# Fitting a minibinder to phosphinothricin acetyltransferase

The binder covers a largely helical surface of phosphinothricin acetyltransferase from Nesterenkonia, where nonpolar side chains lie among histidines and charged residues. It has 65 residues, with two helices joined by a loop.

Target sequence: MPDAASPDAVGIRDVQSRDLPAVRAIQTHYAHHTVTTFSEEPMSLAEWLASLEEKRAAGHPFLLAEQDGVILGFAYAGPWRWKSAYRHTVEDTIYLRPGAEGRGIGRRLLSELLSRCEAAGYRQAIAVLTDDASTAASYALHAKLGFTEVGRLADVGVKRGQTLSTVLMQRSLGS

Starting binder: SKEELERELEDLLDELLRDSDEAEQYMREHVDSDKDPRKMFEYYDKEFDEWKKRFKAVVEKLKAA

Backbone model:
Amino acid sequence: MPDAASPDAVGIRDVQSRDLPAVRAIQTHYAHHTVTTFSEEPMSLAEWLASLEEKRAAGHPFLLAEQDGVILGFAYAGPWRWKSAYRHTVEDTIYLRPGAEGRGIGRRLLSELLSRCEAAGYRQAIAVLTDDASTAASYALHAKLGFTEVGRLADVGVKRGQTLSTVLMQRSLGS
Amino acid sequence: SKEELERELEDLLDELLRDSDEAEQYMREHVDSDKDPRKMFEYYDKEFDEWKKRFKAVVEKLKAA
Repeated sequence: MPDAASPDAVGIRDVQSRDLPAVRAIQTHYAHHTVTTFSEEPMSLAEWLASLEEKRAAGHPFLLAEQDGVILGFAYAGPWRWKSAYRHTVEDTIYLRPGAEGRGIGRRLLSELLSRCEAAGYRQAIAVLTDDASTAASYALHAKLGFTEVGRLADVGVKRGQTLSTVLMQRSLGS
Repeated sequence: SKEELERELEDLLDELLRDSDEAEQYMREHVDSDKDPRKMFEYYDKEFDEWKKRFKAVVEKLKAA
């Protein structure tokens, strides 16, 4: 009989379709401050499933952290831009379940995501953060994992009539 | 009061997380890895649409308060 993992053990694994309700709920929980200010509608489970299938087909990792059957966060890579010249560059996205912060889970998720992207042959990773105080933890996390700020784009986005600015952070994958 | 409405929003967000955990567990027990989950997703998407209506209603009351 295999020993059970430590009660505190957090595992990282690929997202499956059955995980998508939790993925959506986690993202929706954070997006609700943004839903009232610059929101886009949260994706349906059908839309999340299509996204999962697209990521699998492209070789873009989509990972989650779980403990005792509870999903504590997720992260994924996607194309940074649509033009084929950018095909070796990914954009990362990461969310933690509310209450899972401060346990090193974000660092583990992002580190594993970047490792998977490097193994798949990607050469650059970009994080695009809203220029807002609420993203300070994400900024610090990316900086700890070797991203550097490479620019700020004023007023580049619009949601429900509100203008938003972004901060770009970048890291090389591999040597 | 505004405090009561803000509490309702937090309760709705907590409810969303709990309901999603239950849905994932149910799907682990009832959807083989090879089965198309879309019928079950349609059910959970209807529940999510009703949750969104409830959440938006409280937000509108809070804006009017």

Every structure and outcome here is computed, and none comes from an assay. Each variant is made from, and compared with, the template, meaning the best design so far.

## Contacts along both helices

Binder Asp45, in helix 2, forms a salt bridge with target Arg24, rests against Ser44 and Leu45, and hydrogen-bonds to the latter's backbone. What consequence does D45E have for binding?

Result: Predicted binding becomes much weaker, and no reliable complex emerges. The charge is preserved, so the extra methylene probably misplaces the carboxylate.

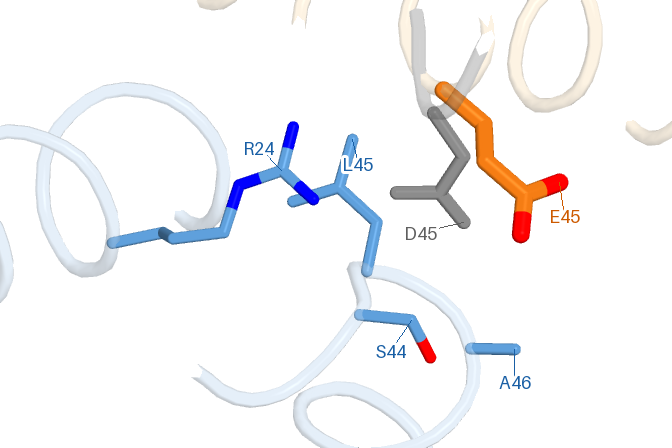
D45E overlaid on the template's pose, with the old side chain gray, the new orange, and target Arg24, Ser44 and Leu45 blue. These views use one predicted model apiece and draw its polar contacts as dashes; a bond that most other predictions lack is treated as absent in the text.

In helix 1, Leu13 touches target His29 and His32, while binder Glu24 lies near target Asp19. Should we expect L13Y/E24T to boost binding?

Result: Yes, a boost is predicted, and this becomes the template. Tyr13 touches target His29, Thr24 hydrogen-bonds to target Ala22's backbone, and binder Tyr44 gains contact with target Leu45. Relieving repulsion between the acids may help, though neither substitution is isolated.

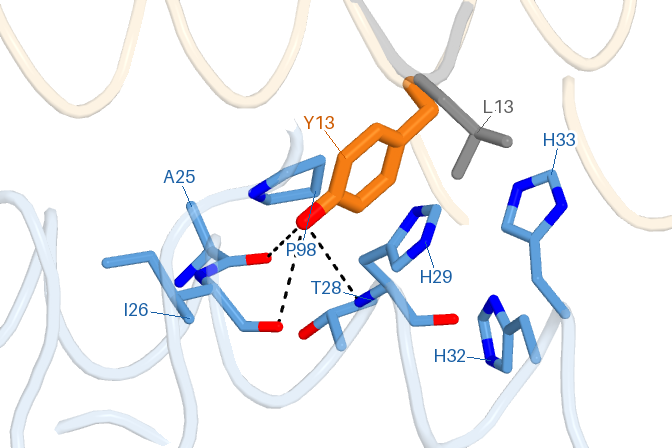
L13Y beside target His29 and His32.

Binder Phe41, in helix 2, sits against target Leu20, Leu45 and Leu49. Does F41L strengthen the binder's hold?

Result: No, modelled binding gets far weaker, with no dependable placement. Leucine probably fills this hydrophobic patch less fully than the ring.

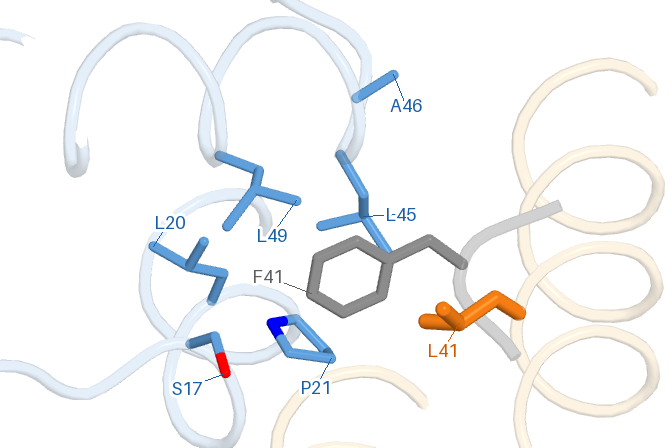
F41L on the template's pose, with target Leu20, Leu45 and Leu49.

Binder Leu16 touches target Ala25 and Thr28, and binder Trp51 shares Thr28. The binder's Asp21 pairs with target Arg97, and its Arg28 with target Asp19 and Glu66. What does L16Y/D21R/R28W/W51F do to the interaction?

Result: It greatly loosens the predicted interaction, leaving the complex uncertain. Placing arginine opposite target Arg97 is one plausible cause among several.

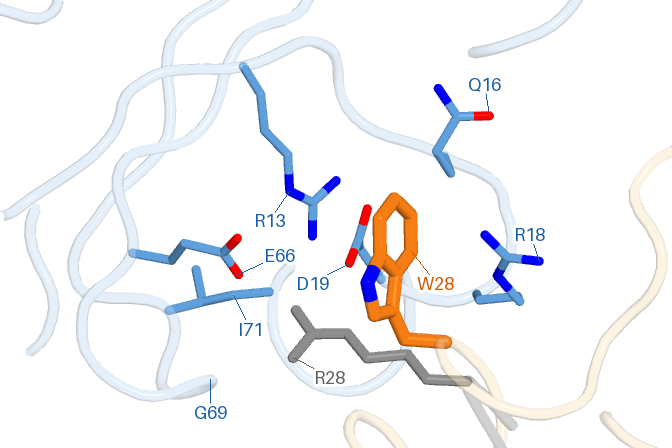
R28W on the template's pose, with target Arg13, Asp19 and Glu66.

Take binder Trp51 alone, lying against target Thr28. Does binding get worse or better with W51N?

Result: Worse, the prediction says. Asn51 makes no lasting contact, probably being too short to replace the indole's broad surface.

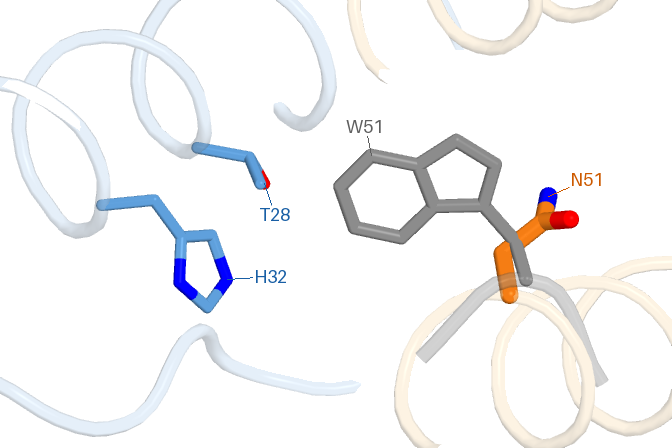
W51N beside target Thr28 and His32.

## The middle of the interface

Binder Leu17 nestles against target Ala25, Ile26 and Pro98, while binder Asp45 pairs with target Arg24. What consequence does L17W/D45Y have?

Result: Computed binding becomes much weaker, without a convincing complex. Crowding and the loss of the salt bridge could both contribute.

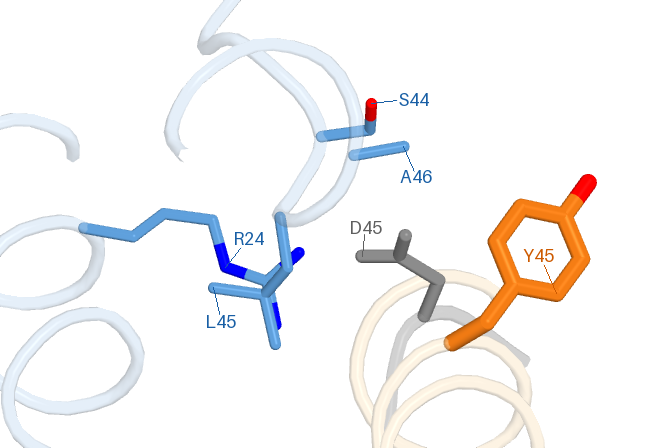
D45Y on the template's pose, with target Arg24 and Leu45.

Binder Phe48 covers target Arg24, Thr28 and Pro42. Should we expect a boost from L17V/F48M, which also shortens the side chain facing target Ala25 and Ile26?

Result: No, expect a steep decline, with the binder's position unresolved. Both replacements remain hydrophobic, suggesting that shape matters at one or both sites.

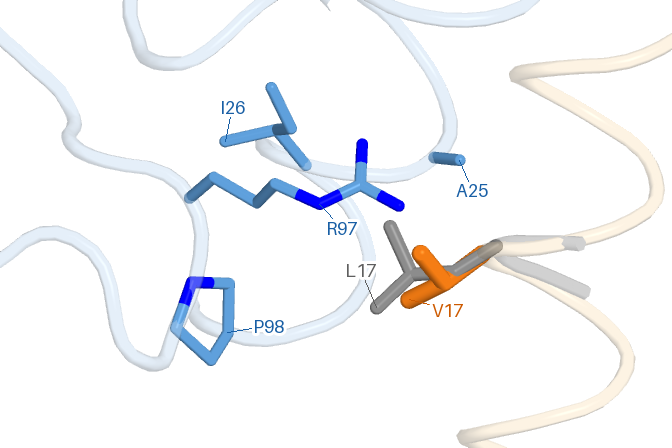
L17V on the template's pose, with target Ala25, Ile26 and Pro98.

Binder Thr24 bonds to target Ala22's backbone, and binder Asp45 to target Arg24 and Leu45. Does T24Y/D45M strengthen the hold?

Result: No, predicted binding gets far weaker, and no arrangement is trustworthy. Methionine cannot replace the carboxylate's bonds, and tyrosine may be too bulky.

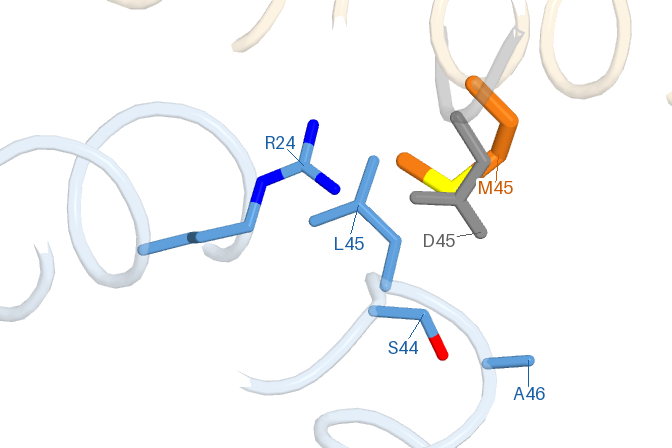
D45M on the template's pose, with target Arg24 and Leu45.

## The loop and the adjoining end of helix 1

Val31, in the binder's loop, only grazes target Arg18. What does V31W do to the interaction?

Result: Nothing notable is predicted, so the template stays. Trp31 lies against target Ser17 and Arg18, and binder Asp32 pairs with that arginine, but binder Tyr44 leaves target Leu45. Gains and losses may cancel.

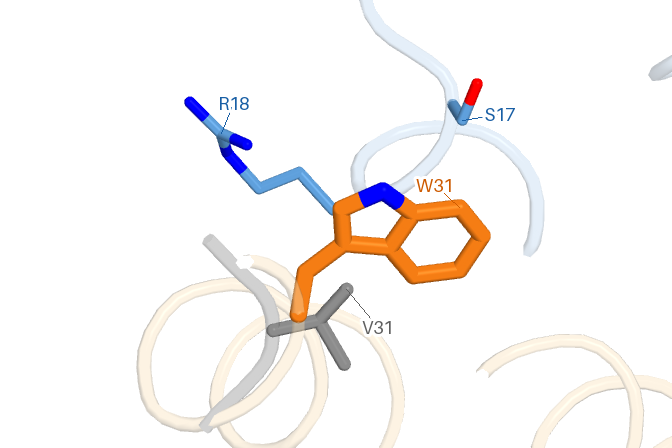
V31W beside target Ser17 and Arg18.

Binder Arg28 forms salt bridges with target Asp19 and Glu66 and bonds to Gly69's backbone, but lies near target Arg13. Is binding worse or better with R28Y?

Result: Better, by prediction, and Tyr28 joins the template. It hydrogen-bonds to target Arg13 and Asp19 and rests against Arg18 and Asp19, while binder Thr24 gains a bond to target Arg18's backbone. A neutral ring with a hydroxyl probably suits this patch of mixed charges.

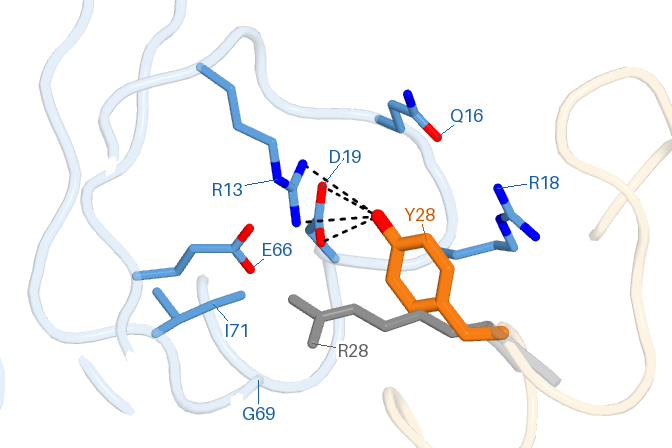
R28Y beside target Arg13, Arg18 and Asp19.

Binder Thr24 now bonds to the backbones of target Arg18 and Ala22, and binder Met27 leans on that arginine. What consequence does T24N/M27L have?

Result: Modelled binding becomes weaker. Leu27 touches target Arg18 and Pro21, but Asn24 merely brushes the surface, and binder Pro37 leaves target Leu49. The lost backbone bonds may be the cost in this variant.

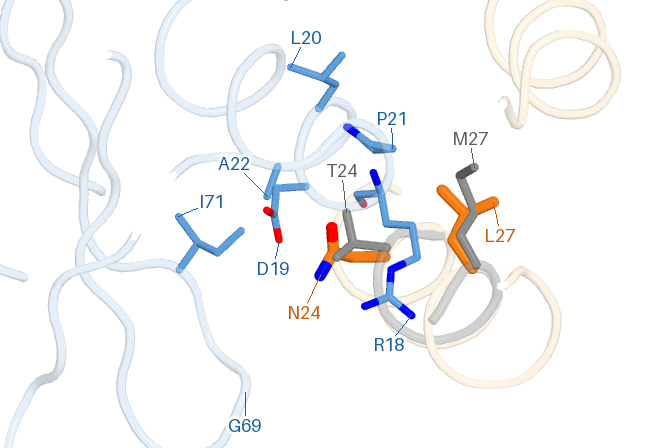
T24N/M27L beside target Arg18, Pro21 and Ala22.

Besides those two positions, consider binder Leu16, against target Ala25 and Thr28, and binder loop residue Ser33, skimming target Arg18. Should we expect L16Y/T24W/M27D/S33A to boost binding?

Result: No, expect a large decline and no credible docking. The rings may crowd the target, or Asp27 may be unfavorably buried.

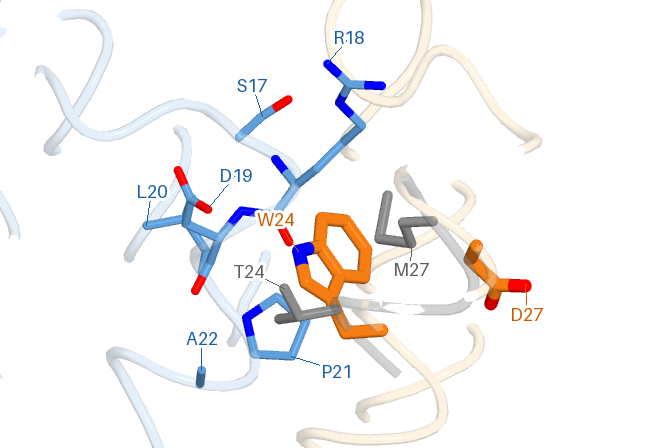
T24W/M27D on the template's pose, with target Arg18, Pro21 and Ala22.

## The helix faces and their edges

In helix 1, Leu9 has no consistent target contact, while Ser20 sits against target Pro21. Does L9D/S20W strengthen the hold?

Result: No, computed binding gets much weaker, with no clear placement. Tryptophan may not fit serine's space, and aspartate could destabilize the helix.

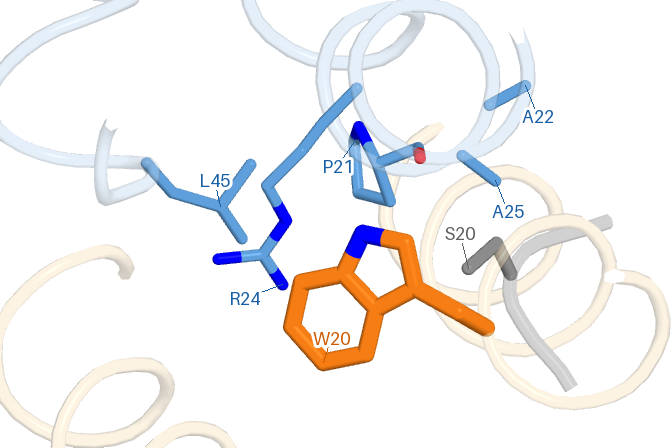
S20W on the template's pose, with target Pro21, Arg24 and Ala25.

Binder Asp21 and Lys52 pair with target Arg97 and Glu41, respectively. The binder's Thr24 bonds to target backbone, and its Tyr28 to target Arg13 and Asp19. What does D21N/T24S/Y28Q/K52R do?

Result: It loosens the predicted interaction. Ser24 and Arg52 preserve their predecessors' bonds, Asn21 turns to the backbones of target Gly69 and Ile71, and Gln28 only touches target Arg18. Losing the Arg97 salt bridge and tyrosine's hydrogen bonds may outweigh the new contacts.

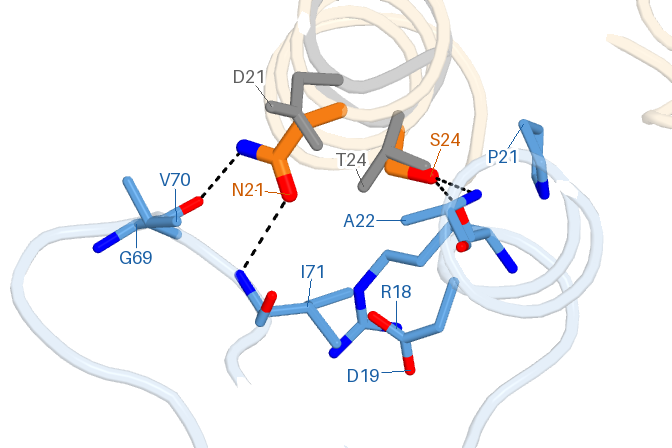
D21N/T24S beside target Arg18, Ala22, Gly69 and Ile71.

Binder Thr24 makes two bonds to target backbone. In helix 2, Phe41 covers the target's leucine patch, Tyr44 touches target Leu45, and Phe55 meets target His32. Is binding worse or better with T24S/F41L/Y44F/F55R?

Result: Worse, as modelled. Arg55 hydrogen-bonds to target His32, but Ser24 keeps only the bond to target Arg18, Leu41 misses target Leu20, and Phe44 hardly reaches the surface. Thinner packing may contribute, although this time a complex persists with Leu41.

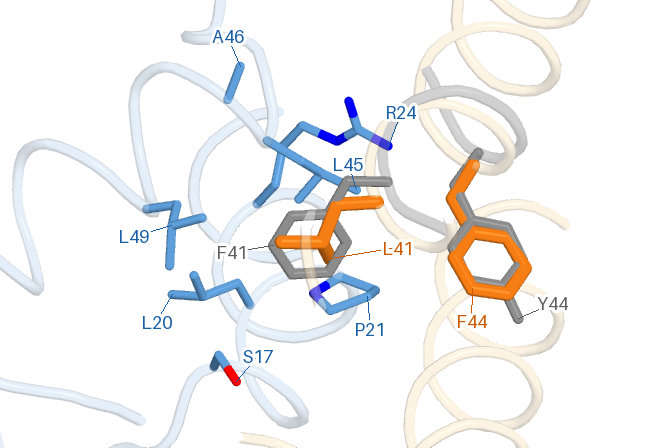
F41L/Y44F beside target Leu20, Pro21, Leu45 and Leu49.

Binder Thr24 and Met27 both contact target Arg18, while binder Pro37 and Phe55 touch target Leu49 and His32, respectively. What consequence does T24N/M27L/P37L/F55R have?

Result: Predicted binding becomes stronger, and all four substitutions are kept. Asn24 bonds to the backbones of target Asp19 and Ala22, Leu27's backbone to target Arg18, and Arg55 to target His32. Leu37 makes only glancing contact. Since T24N/M27L alone fares worse, P37L, F55R or both seem to change how that pair sits; the contacts do not reveal how.

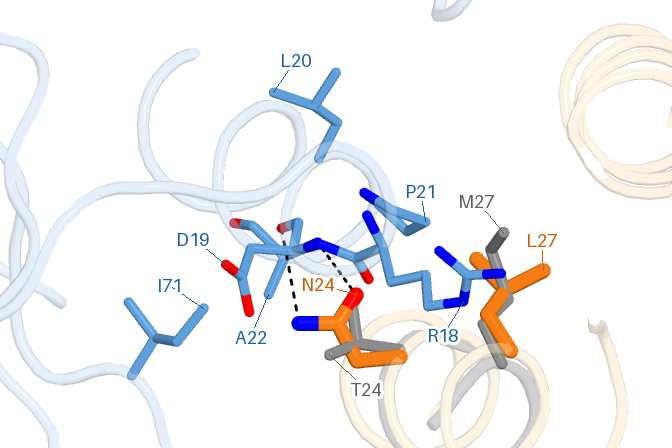
T24N/M27L beside target Arg18, Asp19, Pro21 and Ala22.

The backbones of binder Leu27 and Val31 bond to target Arg18. The binder's Arg38 touches target Leu49, and its Asp45 still pairs with target Arg24. Should we expect L27K/V31F/R38W/D45L to boost binding?

Result: No, expect a sharp decline, with no settled complex. Losing the carboxylate is a likely contributor, though Lys27 could also repel target Arg18.

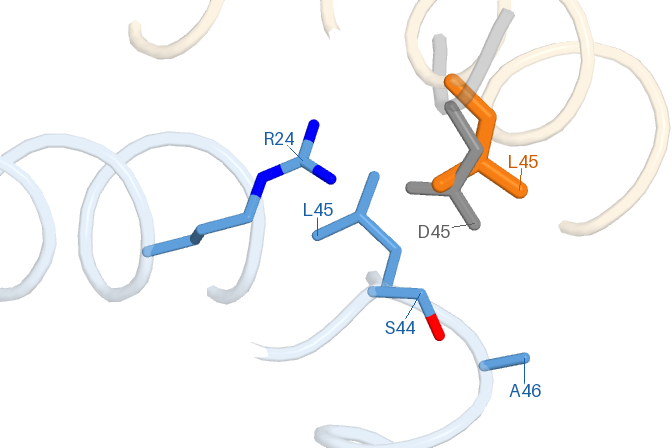
D45L on the template's pose, with target Arg24 and Leu45.

## The whole interface

The best design carries L13Y/E24N/M27L/R28Y/P37L/F55R and is predicted to bind far better than the start.

Final binder: SKEELERELEDLYDELLRDSDEANQYLYEHVDSDKDLRKMFEYYDKEFDEWKKRRKAVVEKLKAA

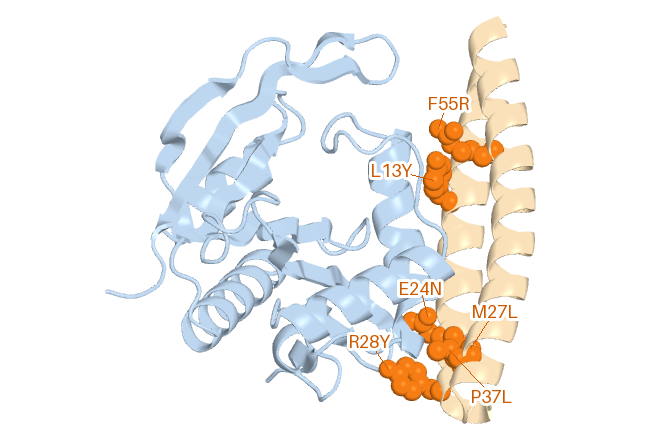
The final complex, with the target pale blue, the binder pale orange, and side chains differing from the start as orange spheres.

On binder helix 2, the predictions favor Asp45 against target Arg24, Phe41 on the leucine patch, and Trp51 over target Thr28. On helix 1, they favor Tyr28 among the target's mixed charges. Single substitutions support each preference.

Combined substitutions suggest, less firmly, keeping the binder's hydrophobic Leu16, Leu17 and Phe48, its small Ser20, and its acidic Asp21 opposite target Arg97. They also favor a compact, neutral hydrogen-bonding residue at binder position 24, chosen to suit the other substitutions, and side chains at 13 and 55 that can both pack and hydrogen-bond near target His32.

The predictions argue against replacing binder Asp45, even with glutamate, or shrinking Phe41 or Trp51. Large rings at binder positions 16, 17, 20 and 24 also deserve caution, though each appears only alongside other changes.